The chemical problem at this site was how to grip a helical surface covered in amides and charges, with only scattered hydrophobic side chains. Such groups are comfortable in water, so a binder has to replace the hydrogen bonds it displaces. The target was the small acid-soluble spore protein Tlp from Paenibacillaceae, and the binder was a nanobody. Every structure here was computed, and every verdict on binding is a prediction from a modeled interface, not a measurement.

Target sequence: MAKPDNRADNAEKIQNAIDNTRDNIQATNDYLDEHADEINGEELHNLKHKNEKRKRAIEGFEAEYQDEKNQ

Starting nanobody: QVQLQESGGGLVQAGGSLRLSCAASGRTFSIYPMGWFRQAPGKEREFVATITPSRGRTYYTDSVKGRFTISRDNAKNTVYLQMNSLKPDDTAVYYCAAGDSYGGDPSPLSPDAYWGQGTQVTVSS

This is the structural model for those sequences.
Amino acid sequence: MAKPDNRADNAEKIQNAIDNTRDNIQATNDYLDEHADEINGEELHNLKHKNEKRKRAIEGFEAEYQDEKNQ
Amino acid sequence: QVQLQESGGGLVQAGGSLRLSCAASGRTFSIYPMGWFRQAPGKEREFVATITPSRGRTYYTDSVKGRFTISRDNAKNTVYLQMNSLKPDDTAVYYCAAGDSYGGDPSPLSPDAYWGQGTQVTVSS
Repeated sequence: MAKPDNRADNAEKIQNAIDNTRDNIQATNDYLDEHADEINGEELHNLKHKNEKRKRAIEGFEAEYQDEKNQ
Repeated sequence: QVQLQESGGGLVQAGGSLRLSCAASGRTFSIYPMGWFRQAPGKEREFVATITPSRGRTYYTDSVKGRFTISRDNAKNTVYLQMNSLKPDDTAVYYCAAGDSYGGDPSPLSPDAYWGQGTQVTVSS
């Protein structure tokens, strides 16, 4: 593997992005569970939609991470 | 929506300490990454620190590592910045922010971020 100094930093940054996005998903799921009786359908839809976007972003980060570690 | 109000700024001698507070309104505080940013006159606003909403993972710009500590209290809807060993270069307006990003870079700001009005910190030598 060619090792410019930035490749190790890039993989770490990608892993941090994955971890932070998972944290955001968990925080939103906890909020939805805690406030189930107070949340209207629009807010519920918007927050679930945001979590779906986060899951897709994690898939992309995971692919990018493998590229950085293996190349 | 989140509304943010900073407090705790002021004039302090080099080597001194300040604690900034950011009070947030709204039921959704607990879902947002929170951060502190600062802007000195004539300079671009720069990232200082962020903290994640669930696990409280923290990230700092290099120039403040070891001197500043970000923390949050979700029960009080408040985020803090403890600033120790202050230097004249820390002089800036400090802004609290609530991010609504997908979590990328530890210092992300999305177009959806909520910002406070800022609190002035001045460090004299």

Numbering runs sequentially along each chain, with no antibody scheme. Initially, CDR1 lay against target N24 and Y31 and reached E43, CDR2 covered the target helix from N16 to A27, and CDR3's D100 paired with target K50. Each step changed the working design, meaning the best nanobody up to that point.

## Step 1: I31L

Here's what I31L did to this binder: it raised predicted affinity. In CDR1, isoleucine had touched only target Y31, while leucine also reached target T28 and L47. Moving the branch one carbon outward probably fitted this small nonpolar patch better. L31 joined the working design.

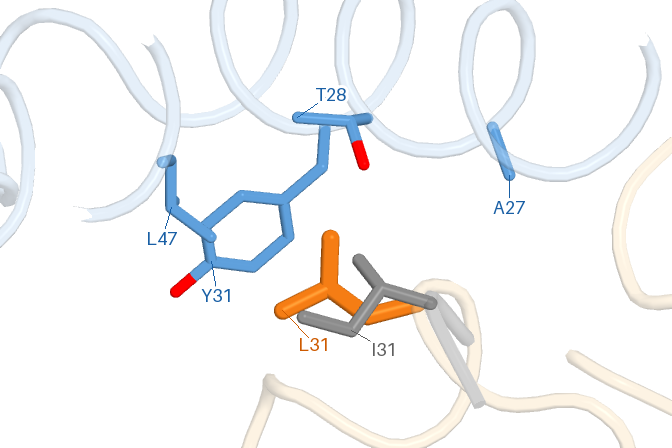
I31L beside target A27, T28, Y31 and L47, with the old side chain gray, the new one orange and target residues blue. These views use one predicted model apiece and draw its polar contacts as dashes; the discussion ignores those that don't recur across predictions.

## Step 2: P53A

Incorporating P53A sharply reduced predicted affinity. The CDR2 proline had rested on target A27, and with alanine no reliable complex emerged. The ring may both supply a compact nonpolar contact and hold the loop in shape. Proline stayed.

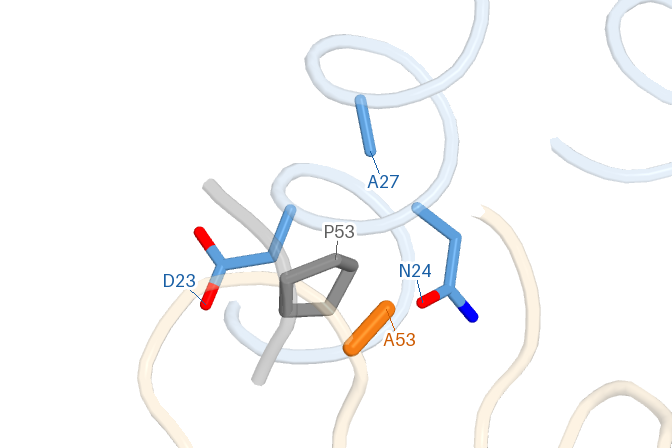
P53A with target D23, N24 and A27.

## Step 3: T52I

Variant T52I behaved as a severely compromised binder in the model and was dropped. CDR2's T52 had packed against target D23 and hydrogen-bonded to it; the variant had no dependable placement. Isoleucine keeps the branching but lacks the hydroxyl, so it probably offered bulk where the carboxylate needed a donor.

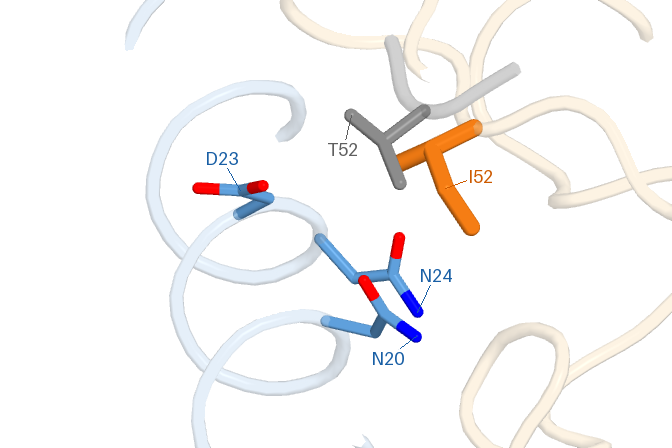
T52I with target N20, D23 and N24.

## Step 4: L31I, P53I, S54T

Flagging L31I, P53I and S54T: probably far looser than the working design. This undid the first change, removed the proline over target A27, and added a methyl to S54, which lay against target D23, Q26 and A27. With no trustworthy bound structure, blame could not be divided. None was kept.

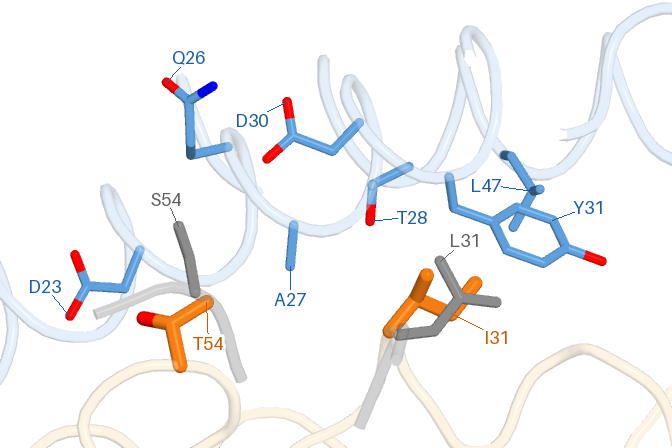
L31I and S54T with target D23, Q26, A27, T28, D30, Y31 and L47.

## Step 5: T28R, R57M

With T28R and R57M, predicted target binding was enhanced, and both were carried forward. In CDR1, R28 kept the threonine's contact with target Y31 and added a salt bridge to target E43. In CDR2, M57 gave up arginine's salt bridge to target D19 but lay against both D19 and D23.

CDR3 also gained contacts: S101 and Y102 made backbone hydrogen bonds with target N24 and T21, respectively, and Y102 touched target K53. The new charge pair and broader packing plausibly outweighed the lost bridge, though neither change was tested alone.

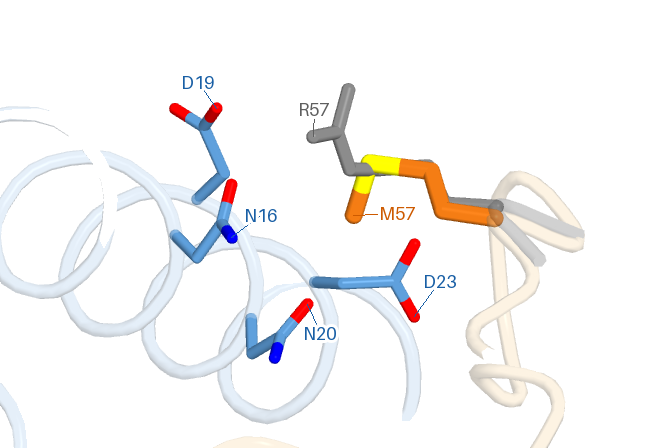
R57M with target N16, D19, N20 and D23.

## Step 6: L31F, T52M, S54R

Here's what L31F, T52M and S54R did together: they greatly lowered predicted affinity. The model could not settle on a complex. All three added bulk, one at the target's Y31 patch and two beside its D23, and methionine removed the T52 hydroxyl. Crowding and a missing hydrogen bond were both plausible causes. The set was discarded.

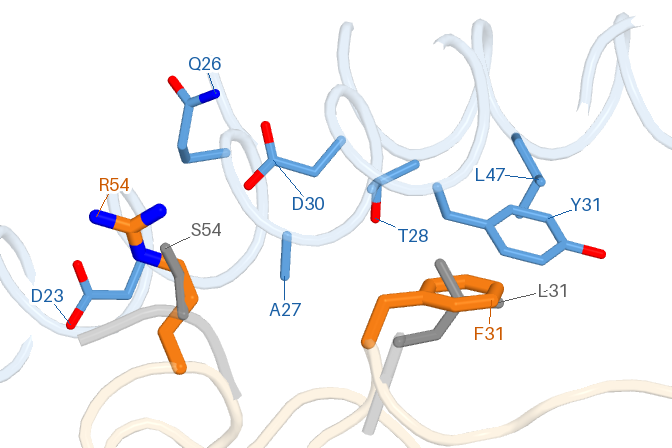
S54R and L31F with target D23, Q26, A27, T28, D30, Y31 and L47.

## Step 7: G103K

Incorporating G103K did not appreciably alter predicted affinity. The CDR3 glycine had no stable contact, whereas lysine reached target F61. Binder T52 and Y102 picked up target N20 and K50, but L31 left target L47 and the recently gained CDR3 backbone hydrogen bonds disappeared. Gains and losses apparently canceled, and glycine remained.

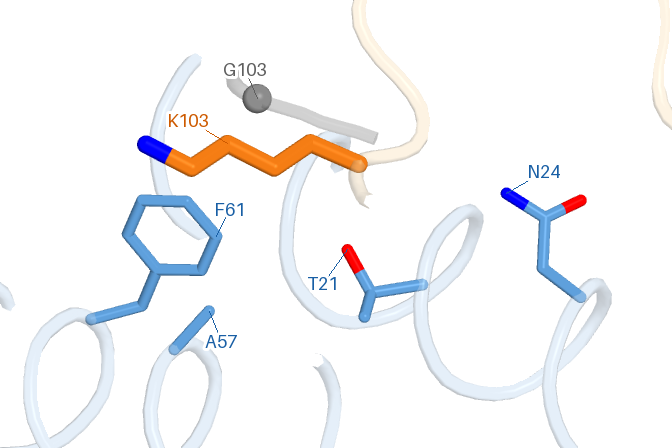
G103K with target T21, N24, A57 and F61.

## Step 8: P33Q, Y59L, P106L

The variant with P33Q, Y59L and P106L behaved as an improved binder in the model. In CDR1, proline had only grazed target N24, while Q33 hydrogen-bonded to both N20 and N24. Amides can donate and accept, which makes glutamine a natural partner for asparagines. In CDR2, L59 kept contact with target N16 but surrendered tyrosine's packing and hydrogen bond to N20. In CDR3, L106 found hydrophobic target I14, where proline had merely brushed N16.

Binder T52, P53 and S101 also gained packing around the target's N20 and N24, while S54 and Y102 lost some contacts. The credit belonged to the set, and all three entered the working design.

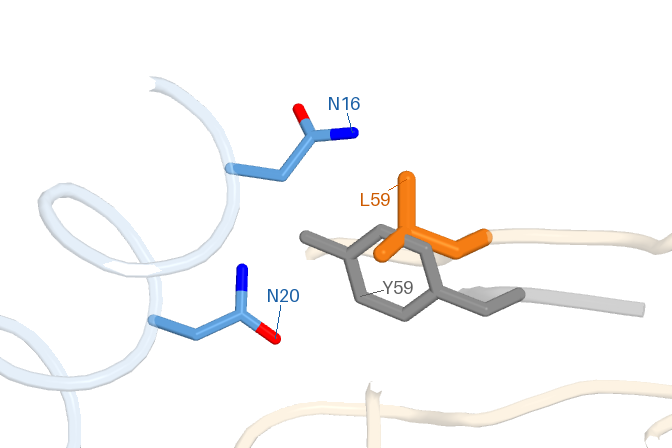
Y59L with target N16 and N20.

## Step 9: L109M

Flagging L109M: probably indistinguishable from the working design. Neither side chain at this CDR3 position held a contact with the target, so the swap likely had little to act on. Leucine stayed.

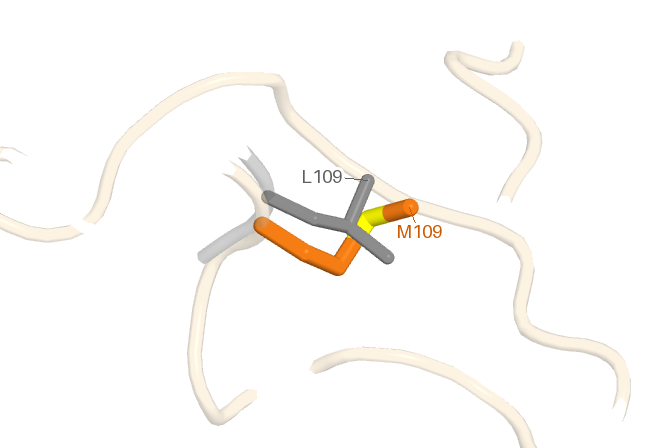
L109M, with no target residue near enough to draw.

## Step 10: L31I, L59Y, G103K

With L31I, L59Y and G103K, predicted target binding was diminished. I31 lost target T28, and K103 only skimmed target F61. Y59 regained packing on target N20, but Q33 lost its hydrogen bond there, hinting that the two competed. Binder Y102 also left target N16 and A17. The isoleucine may have contributed, given step 1, but nothing isolated it here. None was adopted.

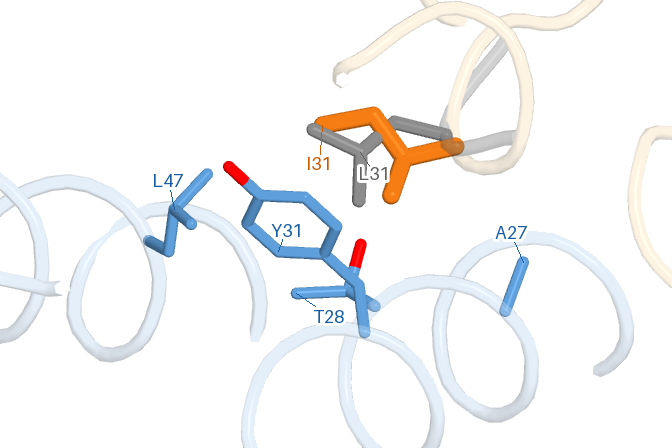
L31I with target A27, T28, Y31 and L47.

## Step 11: T52Q, S54A, L106H

Here's what T52Q, S54A and L106H did: they cut predicted affinity steeply. Q52 still touched target N20 and D23 but made no hydrogen bond to D23, while A54 preserved serine's contacts. H106 traded target I14 for K13, F61 and a hydrogen bond to E64. Meanwhile, binder Q33 lost its bonds to target N20 and N24. The new peripheral contacts apparently could not pay for the damaged polar center, and the set was dropped.

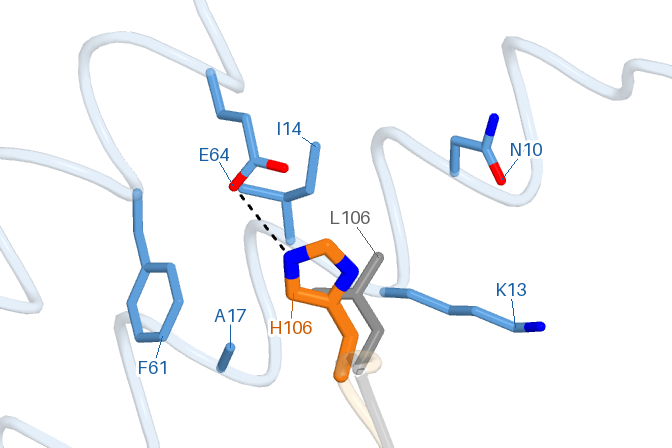
L106H with target N10, K13, I14, A17, F61 and E64.

## Step 12: Q33Y, P53Y, S54F

Incorporating Q33Y, P53Y and S54F drastically reduced predicted affinity, and no credible docking remained. Aromatic rings replaced the amide serving target N20 and N24 and two compact residues over target A27. There was probably too little room against the helix, though the individual effects were unknown. None was retained.

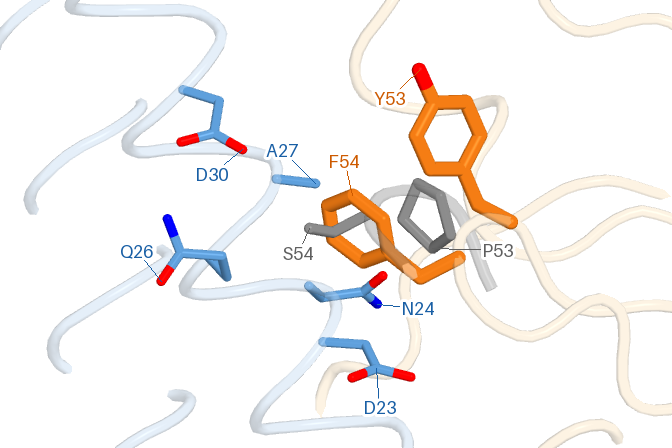
S54F and P53Y with target D23, N24, Q26, A27 and D30.

## Step 13: R27Y, S30W, Y102P

The variant with R27Y, S30W and Y102P behaved as a much weaker binder in the model, with no convincing bound arrangement. It removed CDR1's R27 salt bridge to target E43, put a large ring where S30 had skimmed target A27 and Y31, and took away the CDR3 tyrosine covering target N16, A17 and N20. Any of these could have mattered, and all were rejected.

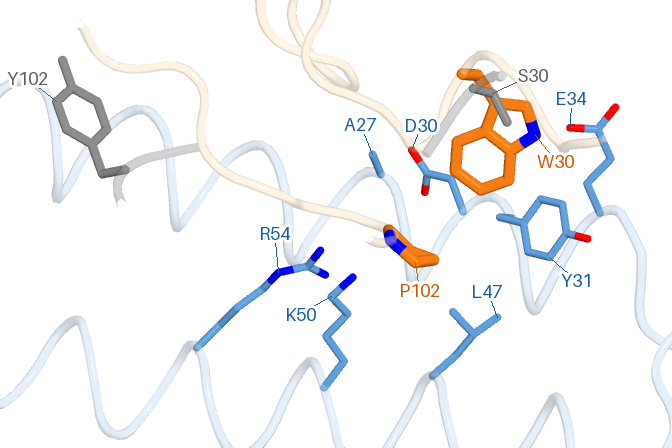
Y102P and S30W, laid onto the earlier design's pose, with target A27, D30, Y31, E34, L47, K50 and R54.

## Step 14: G56K

Flagging G56K: probably far looser than the working design. Like glycine, lysine made only glancing contact with target D23, forming no salt bridge. Binder S54 and M57 gained contacts, but T52 lost its hydrogen bond to target D23 and its packing on N20, and P53 left target N24. Glycine, which was kept, may permit a CDR2 turn that lysine distorts.

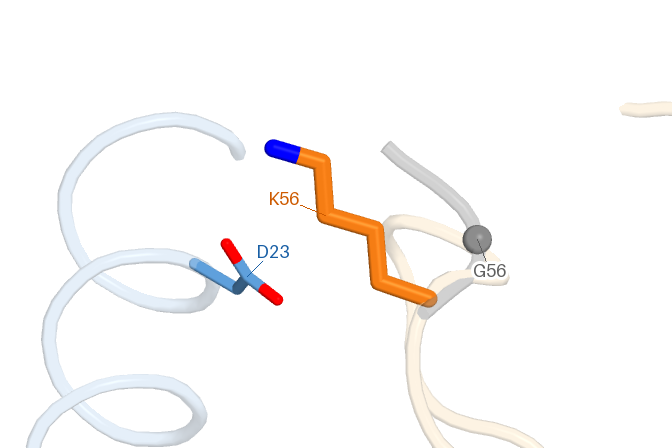
G56K with target D23.

## Step 15: D100H

With D100H, predicted target binding was strongly diminished. By now the CDR3 aspartate was paired with target R54, and histidine held no lasting contact. Binder R27, S101 and Y102 also lost packing, on target Y31, N20 and N16 respectively. The charge pair likely helped position the whole nanobody, so D100 stayed.

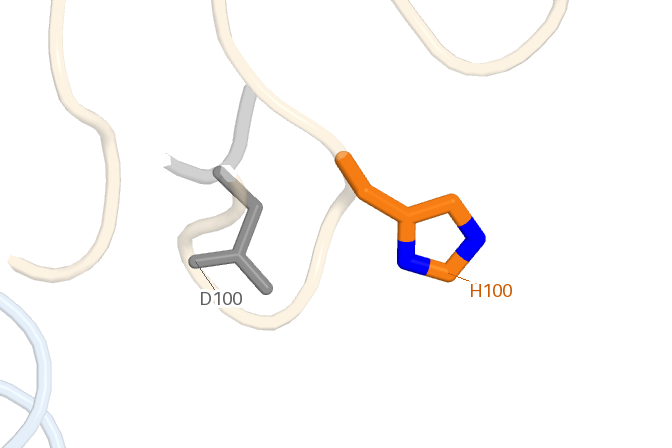
D100H, with the old binder laid onto the new pose and no target residue near enough to draw.

## Step 16: L31Y, S54R

Here's what L31Y and S54R did: they lowered predicted affinity substantially. The new tyrosine left target T28, spread over target D30, Y31, E34 and H35, and hydrogen-bonded to the last two. The new arginine formed a salt bridge with target D30. However, binder R27 lost its hold on target Y31 and E43, pairing with E38 instead. The larger side chains seem to have displaced CDR1, so added contacts did not mean a better fit. Neither was kept.

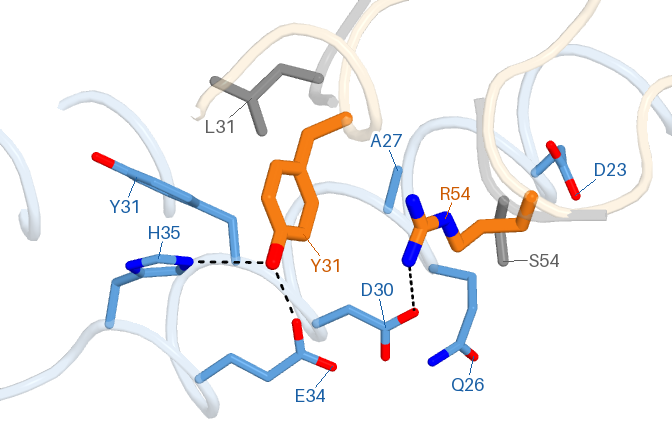
L31Y and S54R with target D23, Q26, A27, D30, Y31, E34 and H35.

## Step 17: S30F, L59P, G99L

Incorporating S30F, L59P and G99L reduced predicted affinity heavily, leaving the binding mode unresolved. S30 had sat just off target A27 and Y31, and CDR3's G99 just off target N24, so larger residues may not have fitted. Proline replaced the leucine on target N16 and could have strained the backbone. The causes were inseparable, and the set was abandoned.

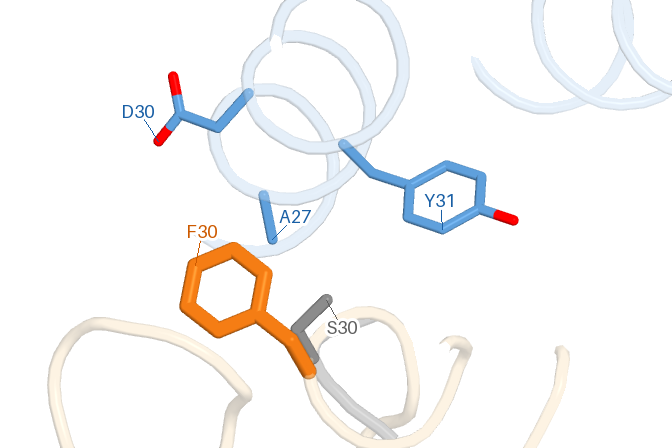
S30F with target A27, D30 and Y31.

## Step 18: R55K

Variant R55K behaved as a roughly equivalent binder in the model. Both residues made a backbone hydrogen bond from CDR2 to target D23, which probably explained why exchanging one basic side chain for another mattered little. Arginine remained.

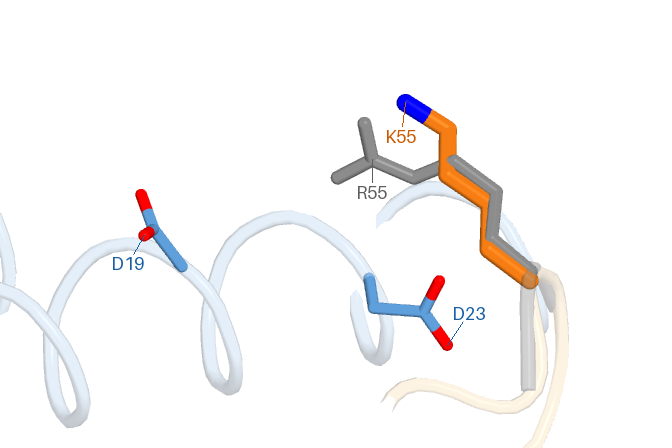
R55K with target D19 and D23.

## What the target wanted

The best design came from step 8 and carried T28R, I31L, P33Q, R57M, Y59L and P106L. It was predicted to bind far better than the starting nanobody, with a confidently modeled interface.

Final nanobody: QVQLQESGGGLVQAGGSLRLSCAASGRRFSLYQMGWFRQAPGKEREFVATITPSRGMTLYTDSVKGRFTISRDNAKNTVYLQMNSLKPDDTAVYYCAAGDSYGGDLSPLSPDAYWGQGTQVTVSS

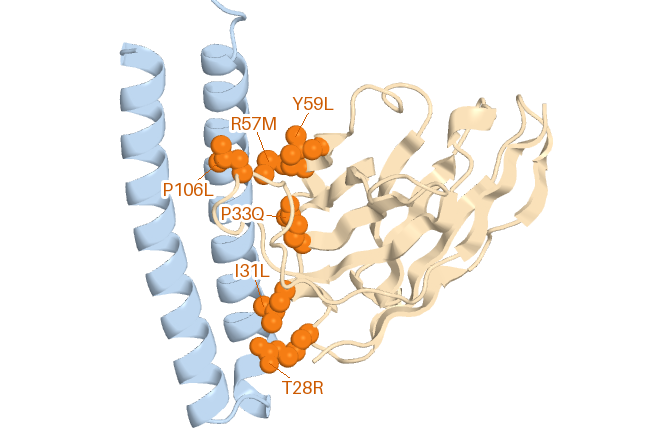
The whole final complex, target pale blue and binder pale orange, with side chains that differ from the start as orange spheres.

The predictions favored a precise polar center. Binder T52's hydroxyl and backbone hydrogen bonds from positions 54 and 55 held target D23, Q33's amide matched target N20 and N24, and S101 hydrogen-bonded to target T21. Binder P53 and G56 appeared to preserve the CDR2 shape behind that fit.

Around this center, they favored complementary charges and moderate packing. Binder R27 and R28 met target E43 and Y31, and binder D100 met target R54. Binder L31 lay on target T28 and Y31, M57 on D19 and D23, L59 on N16, Y102 on N16, A17 and N20, and L106 on I14. Of the adopted changes, only I31L was isolated.

Conservative swaps at binder 55 and 109, and lysine at 103, made little predicted difference. The predictions argued against replacing binder T52, P53, G56 or D100 and, on evidence from combined changes only, against large side chains at 30, 31 and 54. Above all, they disfavored gaining peripheral contacts at the expense of the hydrogen bonds to target N20, D23 and N24 or the flanking salt bridges.